Substitutions in a nanobody against glutaredoxin

The target was glutaredoxin from Pseudomonadota: MKPVTLYSTSHCPYCVNAKSLLARKGVTPNEIDVGSSPQALAQMMERTRRRTVPQIYIGELHVGGFDDLAALERRGELDGLLQG

The starting nanobody, numbered sequentially along its chain, was: EVQLVESGGRLVRTGGSLRLSCAASGFDIDDYIMGWFRQAPGKEREVVAAILVSKGKTWHADSVKGRFTISRDNAKNTVYLQMNSLKPEDTAVYYCAAIDTGGDAEFLLDYWGQGTQVTVSS

Every structure and binding outcome here came from prediction, not measurement.

The first trial, F107D, replaced a CDR3 phenylalanine that rested on the target's Thr52. It was predicted to be harmless but no improvement, and was not kept. Asp107 instead formed a salt bridge with the target's Arg51, so a charge pair may have roughly repaid the lost packing.

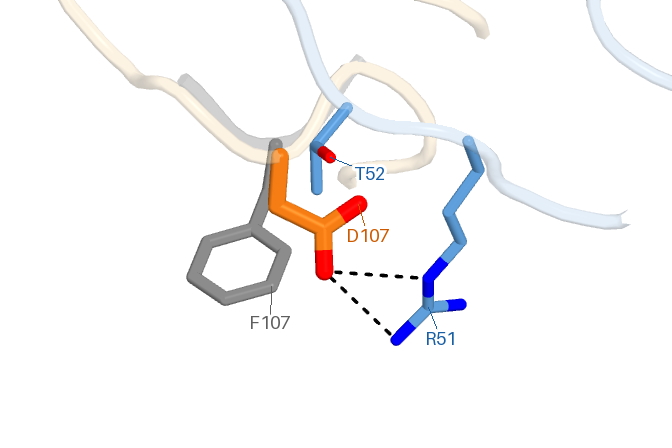
F107D, with the old side chain gray, the new one orange and the target's Arg51 and Thr52 blue. Dashes in these pictures mark polar contacts in a single prediction; the text goes by what most predictions agree on, which may be fewer bonds.

G103S added a small polar side chain where CDR3 only grazed the target's His11. Predicted affinity was about the same, and glycine stayed. Ser103 made the same glancing contact, which suggested a position on the rim of the interface.

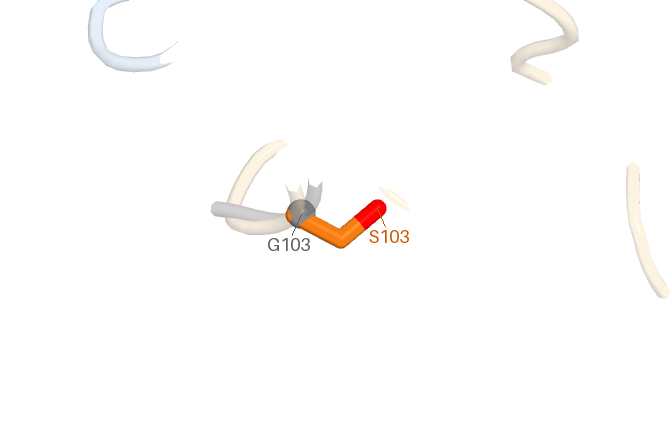
G103S, with no target residue close enough to draw.

Next came A50Y+L52N+W59N+I99M. In CDR2, Ala50 had brushed the target's Pro38, Leu52 had lain against its Ser36 and Pro38, and Trp59 had covered its Pro38, Gln39, Ala42 and Glu46. Ile99 in CDR3 had met the target's Leu41. The variant ranked far lower and was dropped. It could not be placed reliably on the target. Trading nonpolar side chains for asparagines plausibly removed important packing, though no single substitution could be blamed.

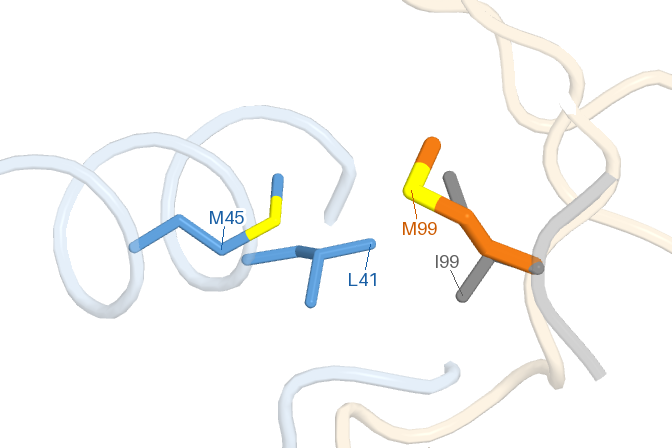
I99M laid onto the earlier design's pose, beside the target's Leu41 and Met45.

L52V+I99L+G103K+L108I revisited binder positions 52, 99 and 103, facing the target's Pro38, Leu41 and His11 respectively. It also replaced CDR3's Leu108, which lay along the target's Arg51, Thr52 and Val53 and shared a backbone hydrogen bond with that arginine. This combination was predicted to bind far worse and was discarded. No dependable complex emerged. Valine and isoleucine branch close to the backbone and may have fitted poorly where leucine had, but the other changes could also have been responsible.

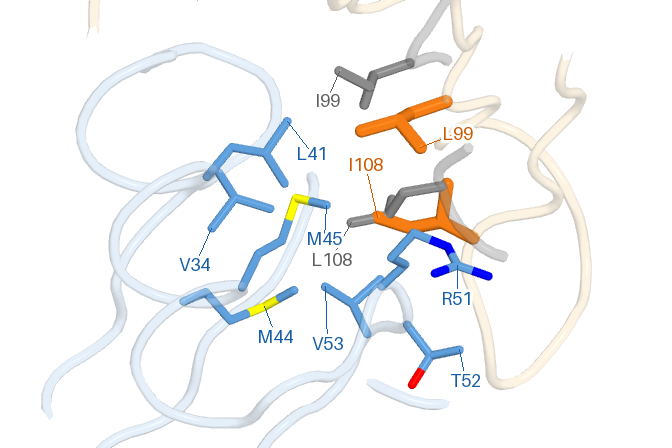
L108I+I99L among the target's Val34, Leu41, Met45, Arg51, Thr52 and Val53.

I33W+K57W+F107Q+L108E altered all three binding loops. Ile33 in CDR1 had touched the target's Gly35 and Leu41, while Lys57 in CDR2 had touched its Pro38 and hydrogen-bonded to its Ser36 backbone. The binder's Phe107 and Leu108 had lined the target loop around Thr52. Predicted affinity was far lower, and the working design stood. With the binding geometry uncertain, crowding by tryptophan and burial of a glutamate's charge were only possible explanations.

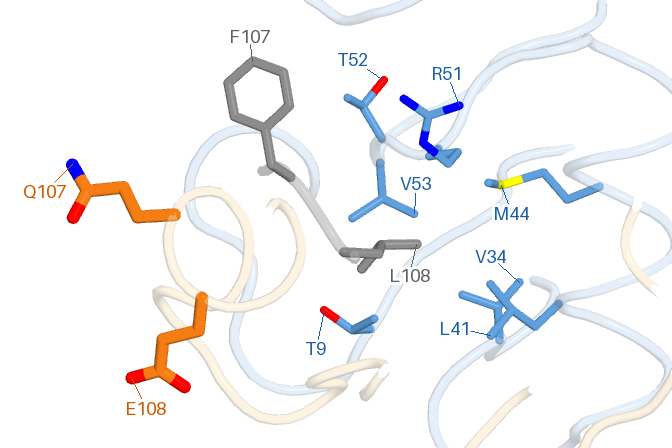
L108E+F107Q laid onto the earlier design's pose, near the target's Val34, Leu41, Arg51, Thr52 and Val53.

I33N alone replaced the binder's isoleucine over the target's Gly35 and Leu41. It was predicted to be very harmful and was rejected. The nanobody had no well-defined position on the target. Because asparagine is similar in size but polar, the site probably depended on a close nonpolar fit.

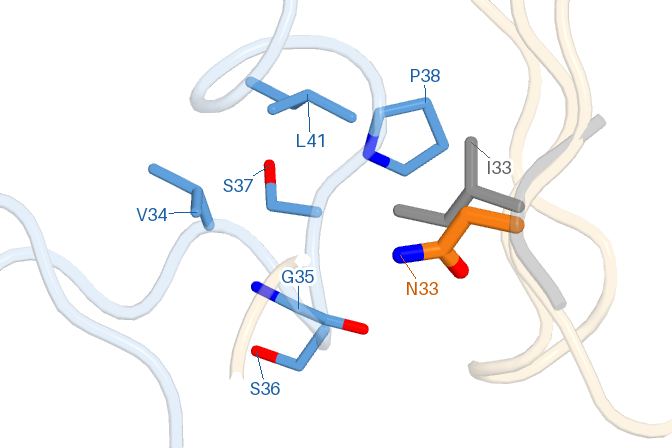
I33N laid onto the earlier design's pose, with the target's Val34 through Pro38 and Leu41.

K57E+T101I+G102R+E106Q reversed the binder's charge beside the target's Ser36 and Pro38 and also changed CDR3. There, Thr101 had met the target's Gly35, Gly102 had skimmed its His11, and Glu106 had leaned on its Tyr14 while pairing backbones with its Val53. The variant ranked about level and was not adopted. Glu57 kept the packing but lost the hydrogen bond, Ile101 and Arg102 touched what their predecessors had, and Gln106 made no lasting contact. The contacts did not explain why these losses cost so little.

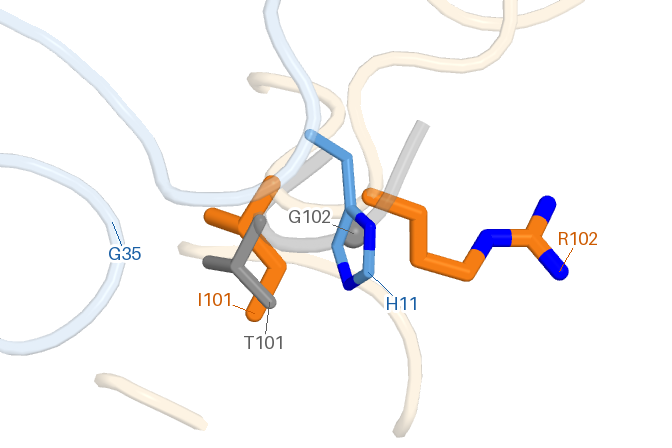
T101I+G102R beside the target's His11 and Gly35.

L52F put an aromatic ring in place of the CDR2 leucine against the target's Ser36 and Pro38. The nanobody was predicted to bind far worse, so leucine remained. No trustworthy contacts could be read, but the larger, stiffer side chain may not have matched the space beside the target's proline.

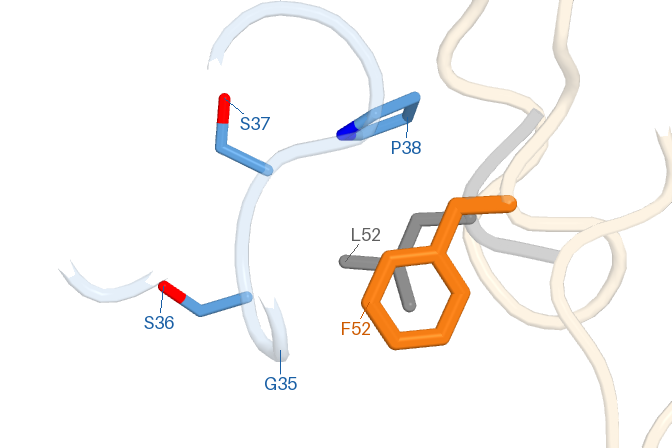
L52F beside the target's Gly35, Ser36, Ser37 and Pro38.

D104Y replaced the CDR3 aspartate that sat on the target's Pro13. Predicted affinity hardly moved, and the substitution was left behind. Tyr104 lay against the target's His11 instead, apparently exchanging one peripheral contact for another.

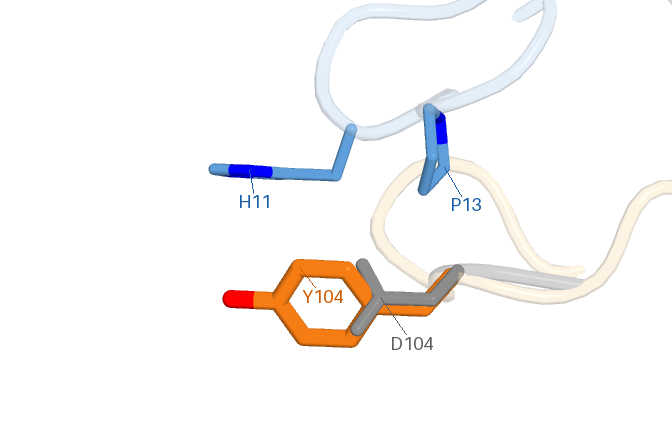
D104Y with the target's His11 and Pro13.

W59I shrank the CDR2 side chain spanning the target's helical residues Pro38, Gln39, Ala42 and Glu46. It ranked far lower, and tryptophan was retained. The model gave no convincing bound arrangement. Isoleucine is also nonpolar, so the breadth of tryptophan's flat ring was probably what the helix required.

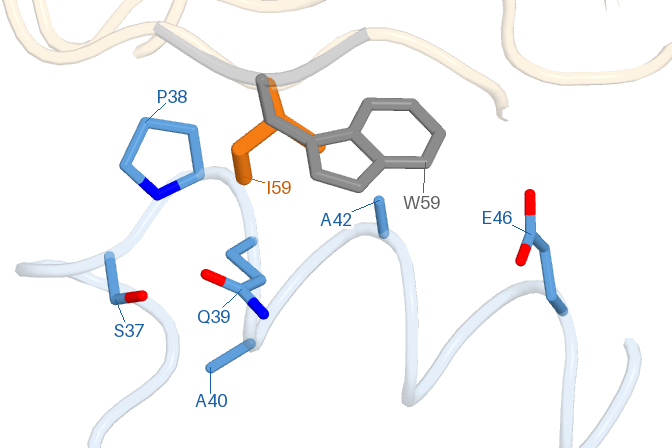
W59I laid onto the earlier design's pose, against the target's Pro38, Gln39, Ala42 and Glu46.

I99H+D104R+E106Q+F107D lay entirely in CDR3. Ile99 had contacted the target's Leu41, Asp104 its Pro13, Glu106 its Tyr14 and Val53, and Phe107 its Thr52. The variant was predicted to bind far better and became the working design. His99 reached the target's Gly35 as well as Leu41, Arg104 met its His11, and Asp107 formed the salt bridge with its Arg51. Gln106 kept the glutamate's contacts and added a hydrogen bond to the target's Val53 backbone.

Nearby packing shifted too: the binder's Ile33 and Leu108 gained the target's Pro38 and Leu41 respectively, while its Leu52, Thr101 and Leu108 released the target's Ser36, Gly35 and Thr52. F107D alone and E106Q in another combination had brought no gain, so His99, Arg104 or cooperation along the loop may have mattered, but none was isolated.

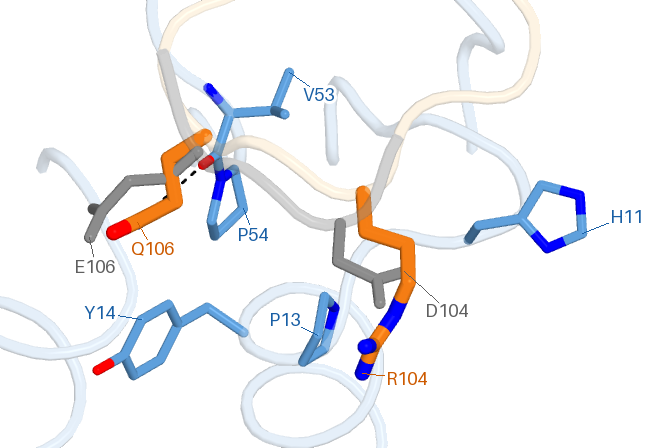
E106Q+D104R with the target's His11, Pro13, Tyr14, Val53 and Pro54.

L109F enlarged the CDR3 residue lying against the target's Met45 and Arg51. It was predicted to be helpful and was carried forward. Phe109 settled on the target's Leu41 and Met45, and the binder's framework Phe37 picked up the target's Arg51. The binder's Asp107 lost its salt bridge and its Ala50 eased off the target's Pro38. Better coverage of the nonpolar helix face likely outweighed those losses.

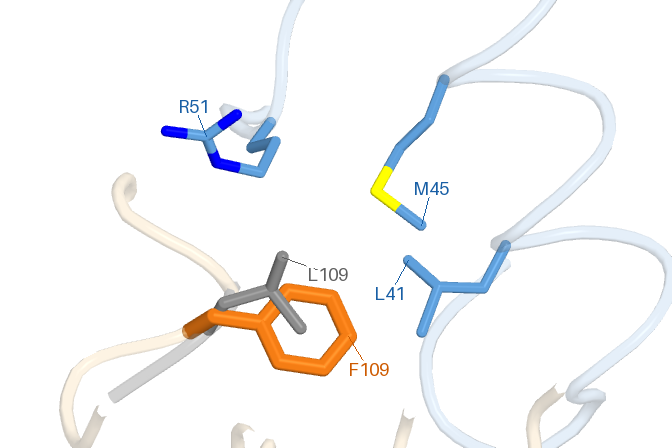
L109F with the target's Leu41, Met45 and Arg51.

G103L+R104K+A105L+L108Y again changed CDR3. Gly103 had lightly touched the target's Thr9 and His11, Arg104 had rested on its His11 and Pro13, and Ala105 had grazed its Val53. Leu108 had nestled among the target's Val34, Leu41, Arg51, Thr52 and Val53, with its backbone hydrogen bond intact. Predicted affinity was far lower, and nothing was kept. The bound position became uncertain. Tyrosine may have overfilled the leucine's pocket, though the accompanying substitutions prevented a firm attribution.

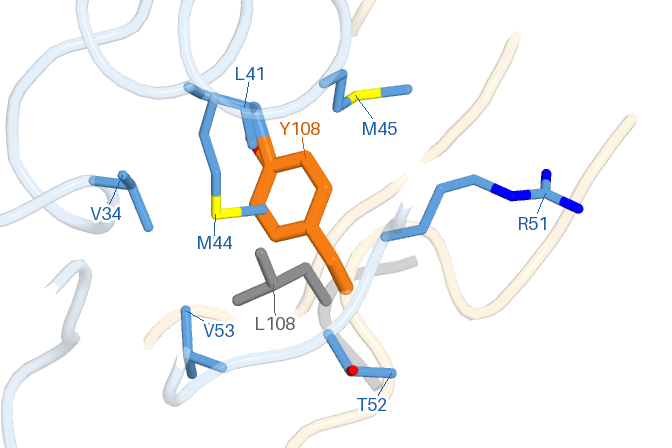
L108Y among the target's Val34, Leu41, Met44, Met45, Arg51, Thr52 and Val53.

A50M+G103Q lengthened two small binder residues that had scarcely reached the target, the first near its Pro38 and the second near its Thr9 and His11. The pair ranked lower and was set aside. Met50 contacted the target's Pro38, Leu41, Ala42 and Met45, while Gln103 found no stable partner. Framework residues Phe37 and Val47 lost the target's Met45 and Ala42 respectively, so methionine may have gained its contacts by displacing more useful ones.

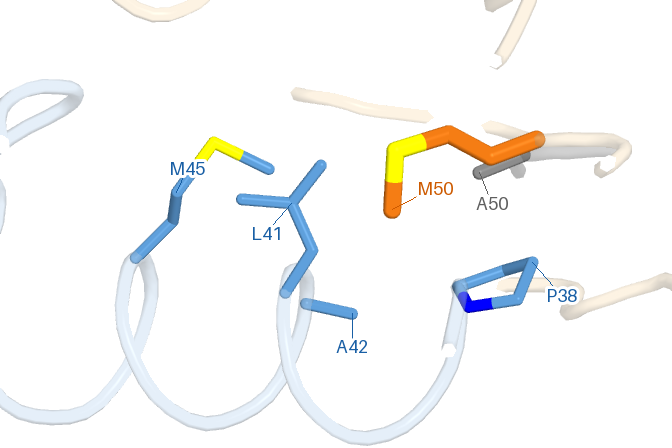
A50M facing the target's Pro38, Leu41, Ala42 and Met45.

I33Y+R104N replaced the binder's Ile33, by then against the target's Ser36, Pro38 and Leu41, and its Arg104, against the target's His11 and Pro13. It was predicted to bind far worse, leaving the working design unchanged. Tyr33 hydrogen-bonded to the target's Val34 and Ser37 backbones and touched its Gly35, Pro38 and Leu41, while Asn104 kept only the target's Pro13. The binder's Glu44 and Asp107 gained salt bridges to the target's Arg49 and Arg51. However, the binder's Phe37, Val47 and Trp59 lost the target's Met45, Ala42 and Glu46 respectively, suggesting that new polar bonds could not repay disturbed helix packing.

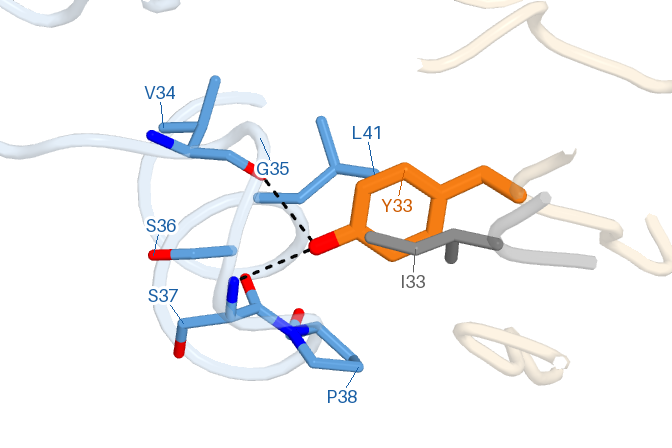
I33Y with the target's Val34 through Pro38 and Leu41.

M34I+K57E changed Met34 in CDR1, which had no consistent target contact, and Lys57 in CDR2, which now touched only the target's Pro38. Predicted affinity was higher, and both substitutions were kept. The binder's Ile34 stayed off the interface and its Glu57 touched the same proline, so these contacts did not explain the gain. Altered loop support or charge balance could have contributed.

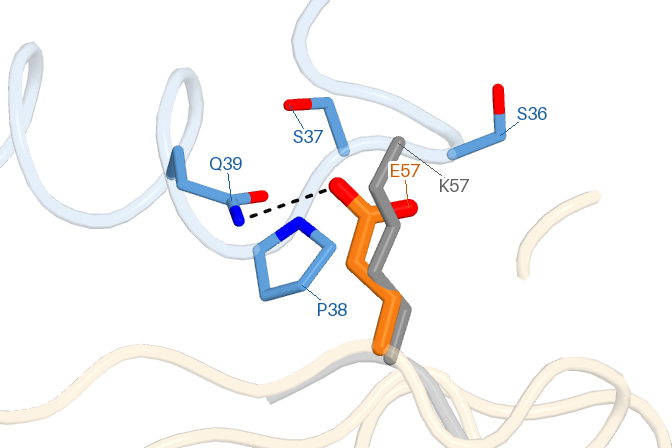
K57E near the target's Ser36, Ser37, Pro38 and Gln39.

The best design carried M34I+K57E+I99H+D104R+E106Q+F107D+L109F, had a confidently modelled interface and ranked far higher than the start: EVQLVESGGRLVRTGGSLRLSCAASGFDIDDYIIGWFRQAPGKEREVVAAILVSKGETWHADSVKGRFTISRDNAKNTVYLQMNSLKPEDTAVYYCAAHDTGGRAQDLFDYWGQGTQVTVSS

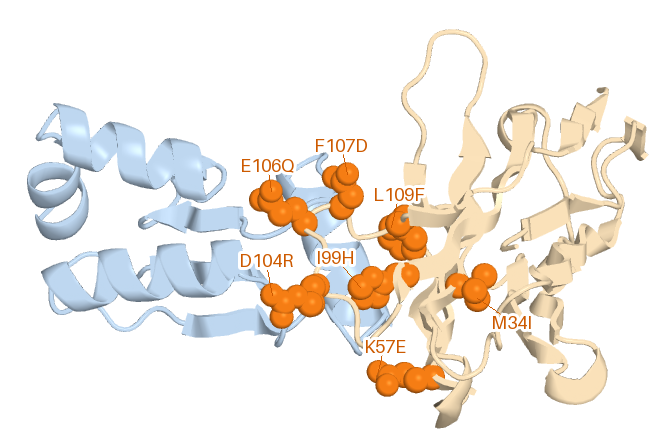
The final complex, with the target pale blue, the binder pale orange and side chains that differ from the start as orange spheres.

Overall, the predictions favored a binder with closely fitted nonpolar cover over the target's helix from Pro38 to Glu46. That meant a broad tryptophan at binder position 59, aliphatic Ile33 and Leu52, and aromatic Phe109, supported by framework Phe37 and Val47. The binder's Gln106 and Leu108 paired backbones with the target's Val53 and Arg51, and every combination that replaced that leucine ranked far lower. His99, finally hydrogen-bonded to the target's Gly35 backbone, was favored as part of a set with the binder's Arg104, Gln106 and Asp107, as were Ile34 and Glu57 together.

Binder positions 101 to 104 and 107 tolerated some variation. The predictions argued against asparagine at 33, phenylalanine at 52 and a smaller side chain at 59 and, less certainly, against extra bulk at 33, 50 or 108. They did not favor new contacts that came at the expense of the existing packing on the target's helix.